The target is the bacterial thiol:disulfide interchange protein DsbC, represented by this sequence: MKKGFMLFTLLAAFSGFAQADDAAIQQTLAKMGIKSSDIQPAPVAGMKTVLTNSGVLYITDDGKHIIQGPMYDVSGTAPVNVTNKMLLKQFECA

The starting binder is an antibody Fv, numbered sequentially along each chain: VH: EVKLVESGGGLVKPGGSLKLSCAASGFTISSYDMSWVRQTADKRLEWVASITDYSIIEYSGSVKGRFTISRDIARNILYLQMSSLRSEDTAMYYCARGSPSFTAFDYWGQGTLVTVSA VL: DVVVTQTPLSLPVSLGDQASISCRSSQSFEGFALLNNVEWYLQKPGQSPKLLIYKASNRYSGVPDRFSGSGSGTDFTLKISRVEAEDLGVYYCFQFYMDTRTFGGGTKLEIK

The site runs from a helix at target Q26–M32 into the G33–K35 loop, with N53, S54, L57, I66 and Q68 nearby. The heavy chain meets the helix and forms salt bridges with target K35, while the light chain covers the hydrophobic patch around target M32. All structures and binding outcomes here are computational estimates, and none has been measured. Each candidate adds swaps to the best design so far, called the reference.

## Candidate 1: Two leucines

What happens with heavy-chain I56L and F102L? I56 rests against target Q26, Q27 and A30, while F102 grazes target K35 and N53. The pair ranks lower and is dropped. No reliable pose emerges, so contacts cannot explain why.

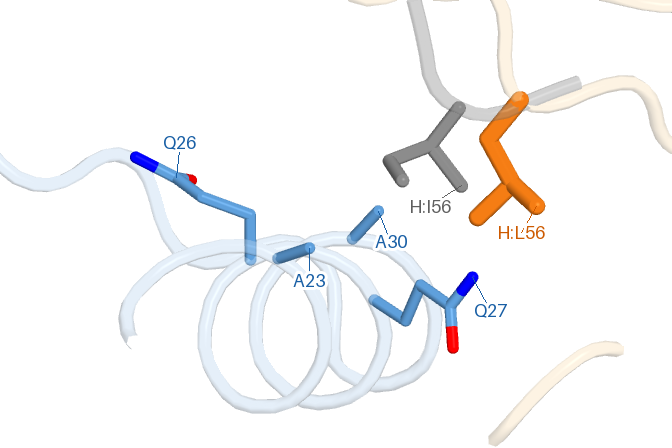
Heavy-chain I56L near target Q26, Q27 and A30, with the old side chain gray, the new one orange and the target blue. These views use one predicted model apiece and draw its polar contacts as dashes; only those that persist from model to model count as bonds in the text.

## Candidate 2: Lysine, tryptophan and glycine

How do heavy-chain Y54K and light-chain L35W and D99G fare? Y54 contacts target Q26, L35 lies against target M32 and I34, and D99 brushes target K31.

Predicted binding is stronger, and all three swaps enter the reference. K54 still meets target Q26, W35 spreads across target I34, T52, S54, L57 and Q68, and G99 makes a backbone-to-backbone hydrogen bond with target K31. The broad indole ring and flexible glycine may both help, though neither is tested alone.

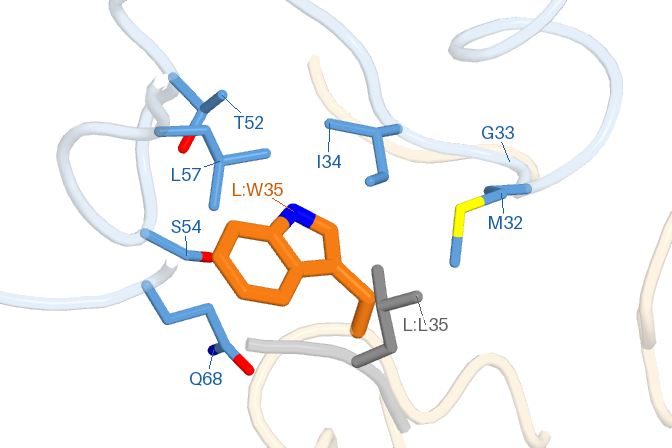
Light-chain L35W among target I34, T52, S54, L57 and Q68.

## Candidate 3: Small hydroxyls

What about light-chain L34S and N37T? L34 skims target S54 and Q68, and N37 hydrogen-bonds to the target G33 backbone. The ranking is essentially unchanged, so the reference stays. Neither new residue keeps a steady contact, and light-chain F32 loses packing, but light-chain F29 and W35 reach target M32, perhaps compensating.

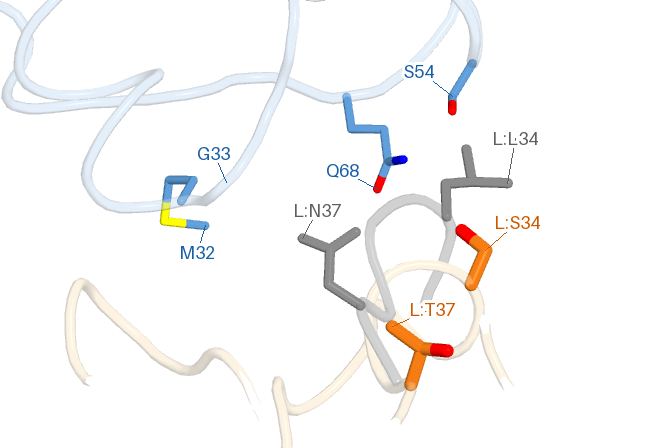
Light-chain N37T and L34S near target G33, S54 and Q68.

## Candidate 4: Around the helix end

Do heavy-chain E58D and light-chain F32L and G99M help? E58 grazes target A30 and K31, F32 covers target M32, I34, I66 and Q68, and G99 bonds to target K31.

This candidate scores below the reference. M99 keeps the backbone bond and adds packing, and D58 remains marginal, but L32 only brushes target M32 and Q68. Losing the aromatic ring's coverage is a plausible cost.

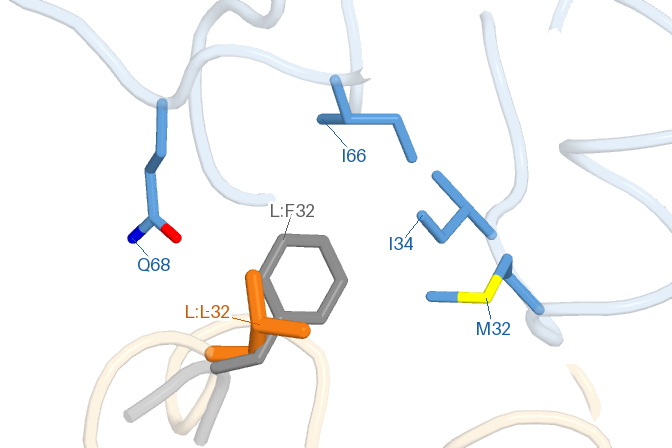
Light-chain F32L beside target M32, I34, I66 and Q68.

## Candidate 5: Serine and threonine

Heavy-chain D33 forms a salt bridge with target K35, and light-chain L34 skims target S54 and Q68. What do D33S and L34T do? They are predicted to impair binding. T34 behaves much like leucine, whereas S33 loses the salt bridge, making the missing charge the likelier cause.

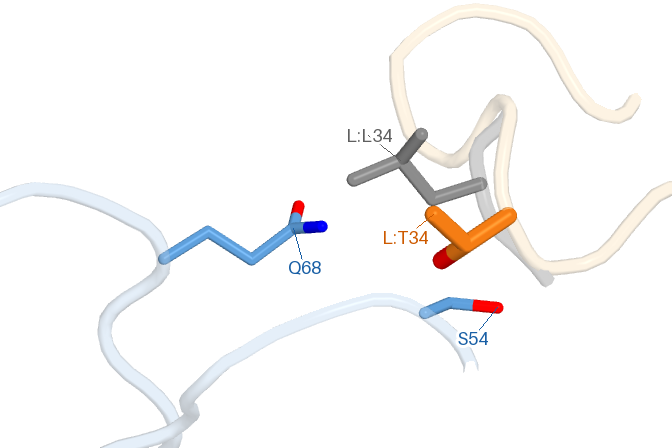
Light-chain L34T near target S54 and Q68.

## Candidate 6: Larger aromatics

Does the site suit heavy-chain F102Y and light-chain F96W? F102 lightly touches target K35, while F96 lies along target K31, M32 and G33. Predicted binding is weaker. Y102 stays peripheral, W96 retains only target G33, and light-chain M98 loses its packing against target K31. The larger ring may fit this turn poorly.

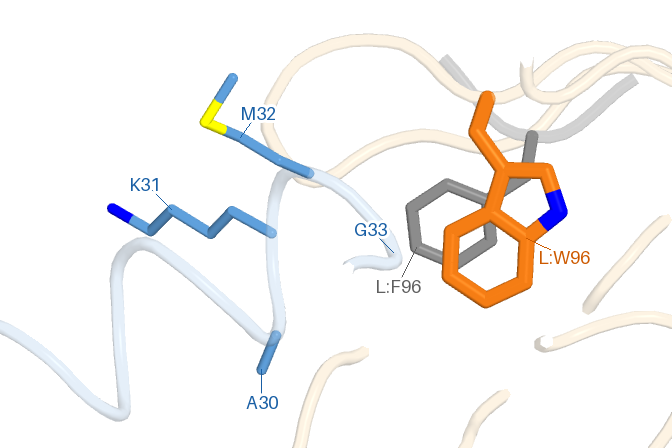
Light-chain F96W beside target K31, M32 and G33.

## Candidate 7: Glutamate and glycines

What follows from heavy-chain K54E, S101G and T103G? K54 touches target Q26, the S101 backbone bonds to target N53, and T103 sits against target G33. The candidate ranks far lower, without a dependable pose. Two glycines might loosen CDR-H3, though the charge reversal could also matter.

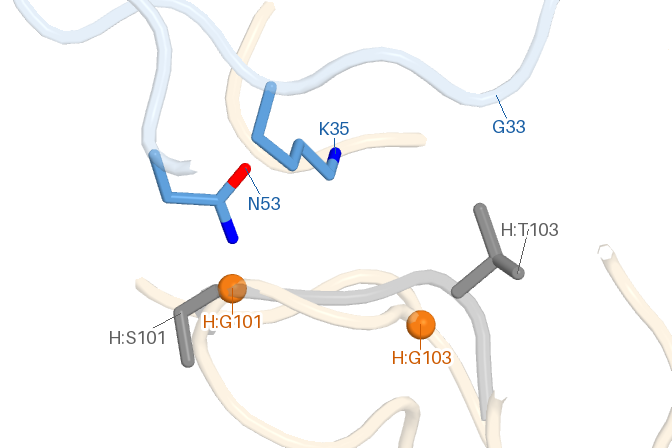
Heavy-chain S101G and T103G near target G33, K35 and N53.

## Candidate 8: Replacing proline and glycines

Is there room for heavy-chain P100W and light-chain G31L and G99L? P100 grazes target K35, G31 grazes target Q68, and G99 bonds to target K31. Predicted binding is much weaker, and the antibody cannot be placed confidently. Proline and glycine shape backbones, so replacing them may disturb the loops.

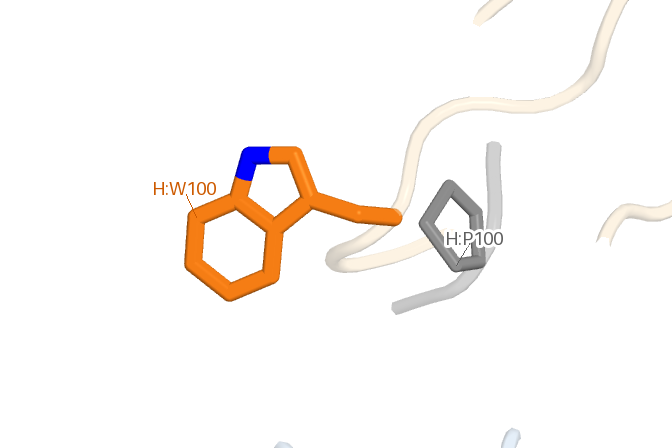
Heavy-chain P100W, with no target residue close enough to draw.

## Candidate 9: Both CDR3 loops

How about heavy-chain F102Y and T103I with light-chain G99M? F102 brushes target K35, T103 contacts target G33, and G99 bonds to target K31. The trio scores far below the reference and yields no trustworthy pose. F102Y and G99M each appeared in milder setbacks, which casts suspicion on T103I without isolating it.

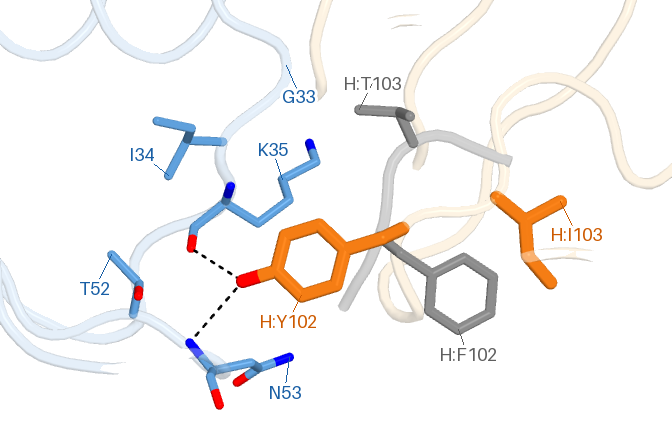
Heavy-chain F102Y and T103I near target G33, K35 and N53.

## Candidate 10: Methionine, arginine and serine

What comes of heavy-chain T52M with light-chain W35R and M98S? The threonine skims target A30, W35 spans the patch around target I34 and L57, and M98 leans on target K31 and M32. The swaps are predicted to impair binding sharply. No clear pose results, but a charged arginine probably suits that partly hydrophobic patch poorly.

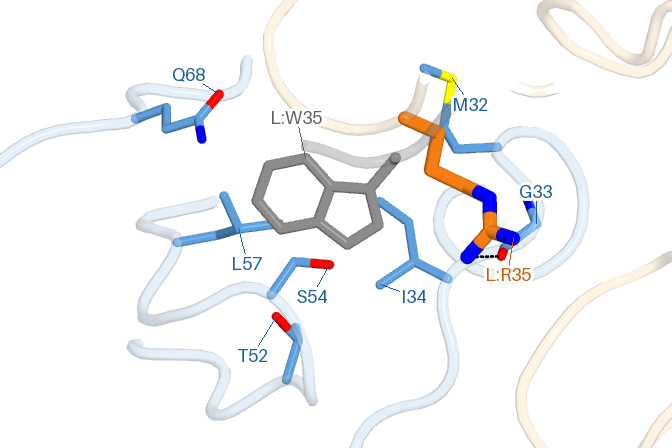
Light-chain W35R among target I34, T52, S54, L57 and Q68.

## Candidate 11: A shift in charge

Heavy-chain D53 pairs with target K35, and light-chain N37 bonds to the target G33 backbone. How do D53N and N37R compare? They rank lower. R37 preserves the hydrogen bond, but the neutral asparagine loses the salt bridge, again suggesting that the target's lysine favors acidic partners.

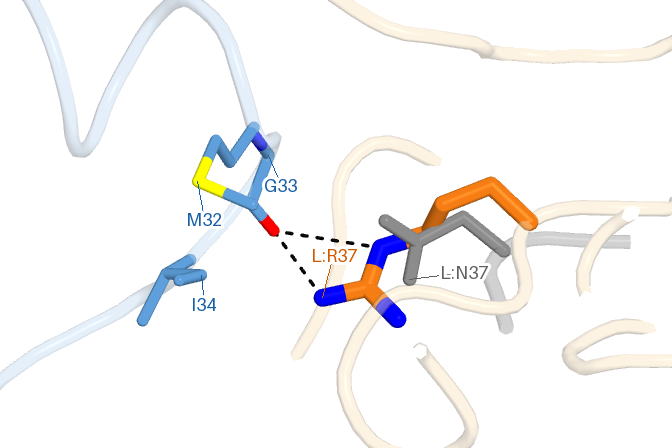
Light-chain N37R beside target M32, G33 and I34.

## Candidate 12: Two glutamines

Do heavy-chain E58Q and light-chain N36Q matter? E58 grazes target A30 and K31, and N36 has no lasting target contact.

The pair is predicted to improve binding and joins the reference. Q58 hydrogen-bonds to the target A30 backbone, while Q36 still makes no steady contact. An amide can donate a hydrogen bond to a carbonyl, which a charged glutamate cannot, and that may explain the gain.

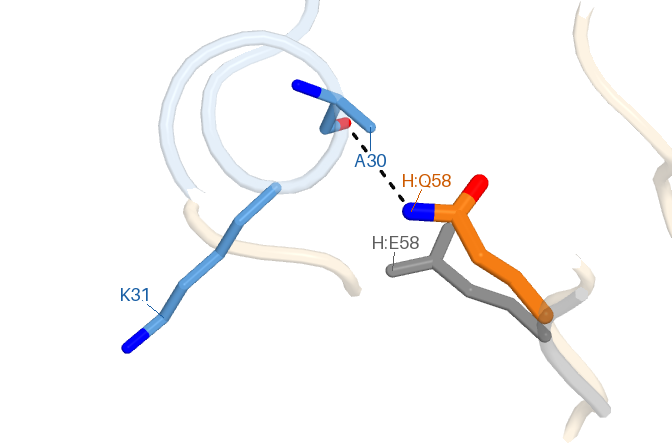
Heavy-chain E58Q beside target A30 and K31.

## Candidate 13: Isoleucine, aspartate and tryptophan

What do heavy-chain P100I and F102D with light-chain F32W bring? P100 and F102 brush target K35, and F32 now rests on target M32. This candidate scores below the reference. D102 bonds to target N53 and W32 adds target I66, but heavy-chain D53 and T103 lose their hold on target K35, which may outweigh those gains.

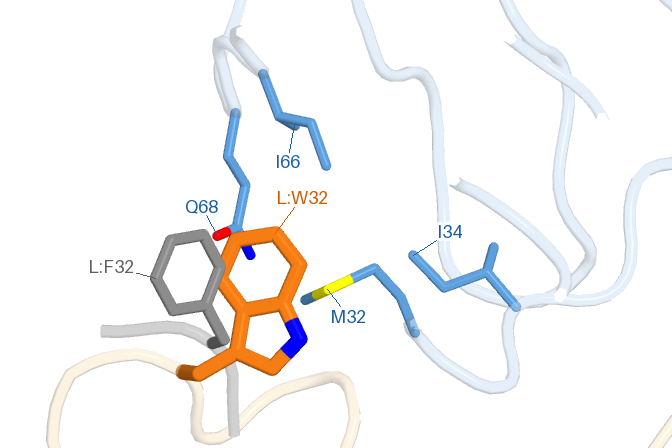
Light-chain F32W near target M32, I34, I66 and Q68.

## Candidate 14: Along the helix

Where do heavy-chain I56V, Q58Y and P100W land? I56 lies on the target helix, Q58 bonds to target A30, and P100 skims target K35.

They rank far lower. V56 keeps the helix contacts, Y58 bonds to the target Q27 backbone, and W100 stays marginal. Meanwhile heavy-chain S101 and T103 lose their contacts, suggesting that the bulky tryptophan displaces CDR-H3.

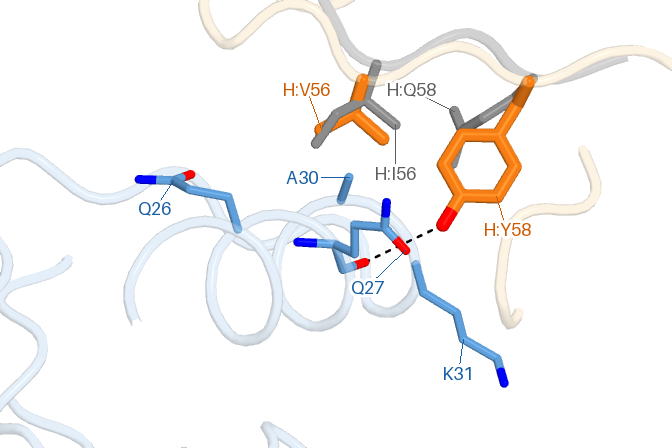
Heavy-chain I56V and Q58Y along target Q26, Q27, A30 and K31.

## Candidate 15: Charges at the rim

What is the effect of heavy-chain T52D with light-chain G31K and K55S? The old residues lightly touch target A30, Q68 and S54, respectively. Predicted binding is weaker. The first two contacts stay faint and the third disappears, small changes that do not clearly explain the result.

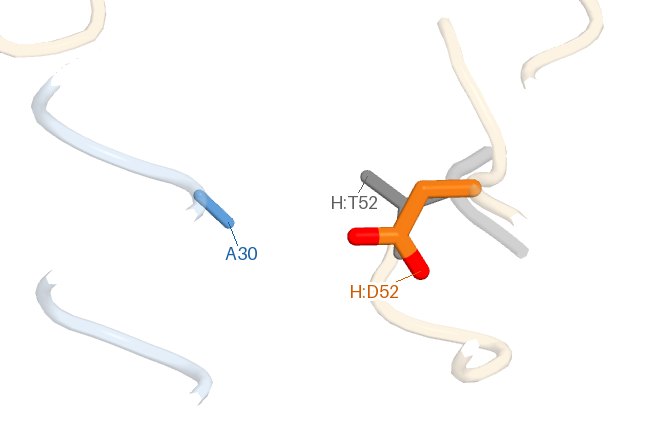
Heavy-chain T52D beside target A30.

## Candidate 16: Tyrosine and two leucines

What if heavy-chain D33Y accompanies I56L and F102L? D33 pairs with target K35, I56 lies on the target helix, and F102 grazes target K35.

The combination scores far below the reference. L102 settles against target I34 and K35, but L56 loses target A30, and both salt bridges to the target's lysine vanish. Extra packing seems a poor substitute for charge pairing.

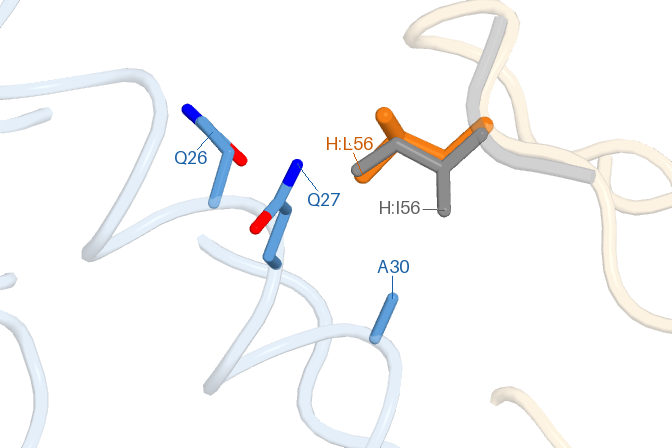
Heavy-chain I56L beside target Q26, Q27 and A30.

## Candidate 17: Light-chain loops

How do light-chain A33E, L34N and Y97F perform? L34 rests on target Q68, while A33 and Y97 lack steady target contacts.

The candidate ranks higher and becomes the reference. The N34 backbone hydrogen-bonds to target S54, and the light-chain G31 backbone gains a bond to target Q68. E33 and F97 make no lasting contact, so the benefit may come from CDR-L1 settling differently.

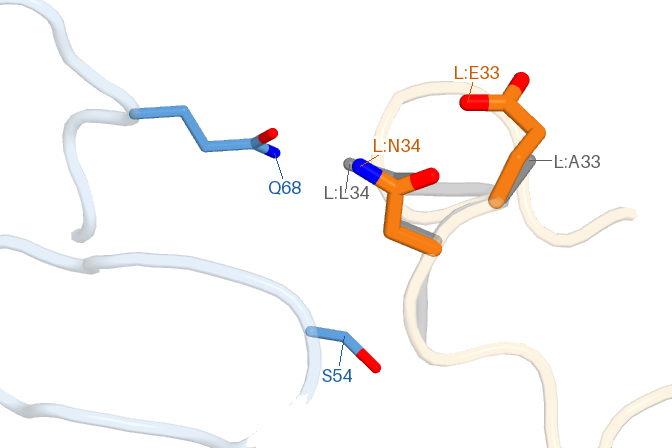
Light-chain L34N and A33E near target S54 and Q68.

## Candidate 18: Two arginines and a serine

What changes with heavy-chain F102R and light-chain G31R and N37S? F102 brushes target K35, G31 bonds to target Q68, and N37 bonds to target G33.

Predicted binding is far weaker. R102 engages target G33, I34 and K35, but both light-chain bonds go, along with the heavy-chain D33 salt bridge and S101 hydrogen bond. The arginine may crowd and repel the target's lysine.

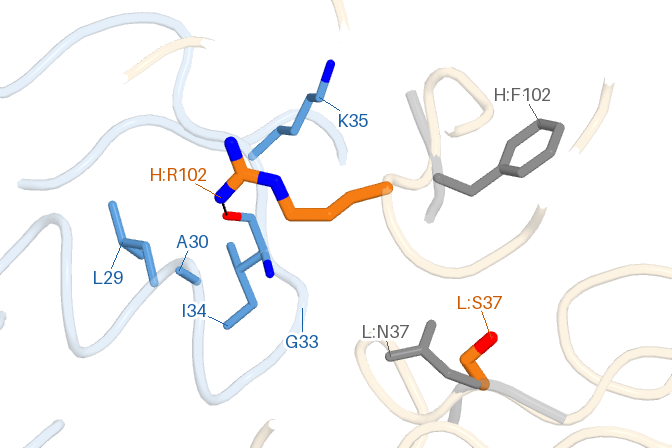
Heavy-chain F102R and light-chain N37S near target G33, I34 and K35, with the old binder laid onto the new pose.

## What the predictions favor

The best design is candidate 17, carrying heavy-chain Y54K and E58Q and light-chain A33E, L34N, L35W, N36Q, Y97F and D99G. It ranks far higher than the start, and its predicted interface is moderately confident.

Its sequence is: VH: EVKLVESGGGLVKPGGSLKLSCAASGFTISSYDMSWVRQTADKRLEWVASITDKSIIQYSGSVKGRFTISRDIARNILYLQMSSLRSEDTAMYYCARGSPSFTAFDYWGQGTLVTVSA VL: DVVVTQTPLSLPVSLGDQASISCRSSQSFEGFENWQNVEWYLQKPGQSPKLLIYKASNRYSGVPDRFSGSGSGTDFTLKISRVEAEDLGVYYCFQFFMGTRTFGGGTKLEIK

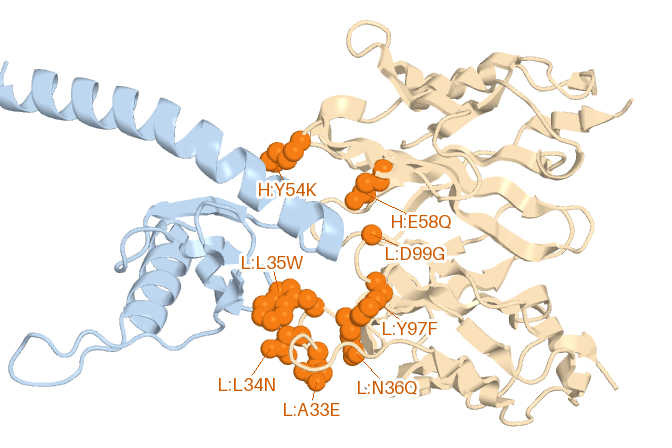
The whole final complex, with the target pale blue, the binder pale orange and side chains that differ from the start as orange spheres.

On the heavy chain, the predictions favor acidic D33 and D53 around target K35, since every candidate seen to lose either salt bridge ranks lower. They also favor branched, hydrophobic I56 and the Q58 amide along the target helix, with P100, S101 and T103 preserved in CDR-H3.

On the light chain, they favor broad, aromatic W35 over target I34 and L57, with F32, F96 and M98 covering target K31–G33. Hydrogen bonds from the G31, N34 and G99 backbones, and from N37 and K55, complete the modelled interface.

Because swaps come in groups, each preference is an inference. The predictions argue against removing the acids beside target K35, putting charge at light-chain position 35, resizing light-chain F32 or F96, or adding bulk or glycines to CDR-H3.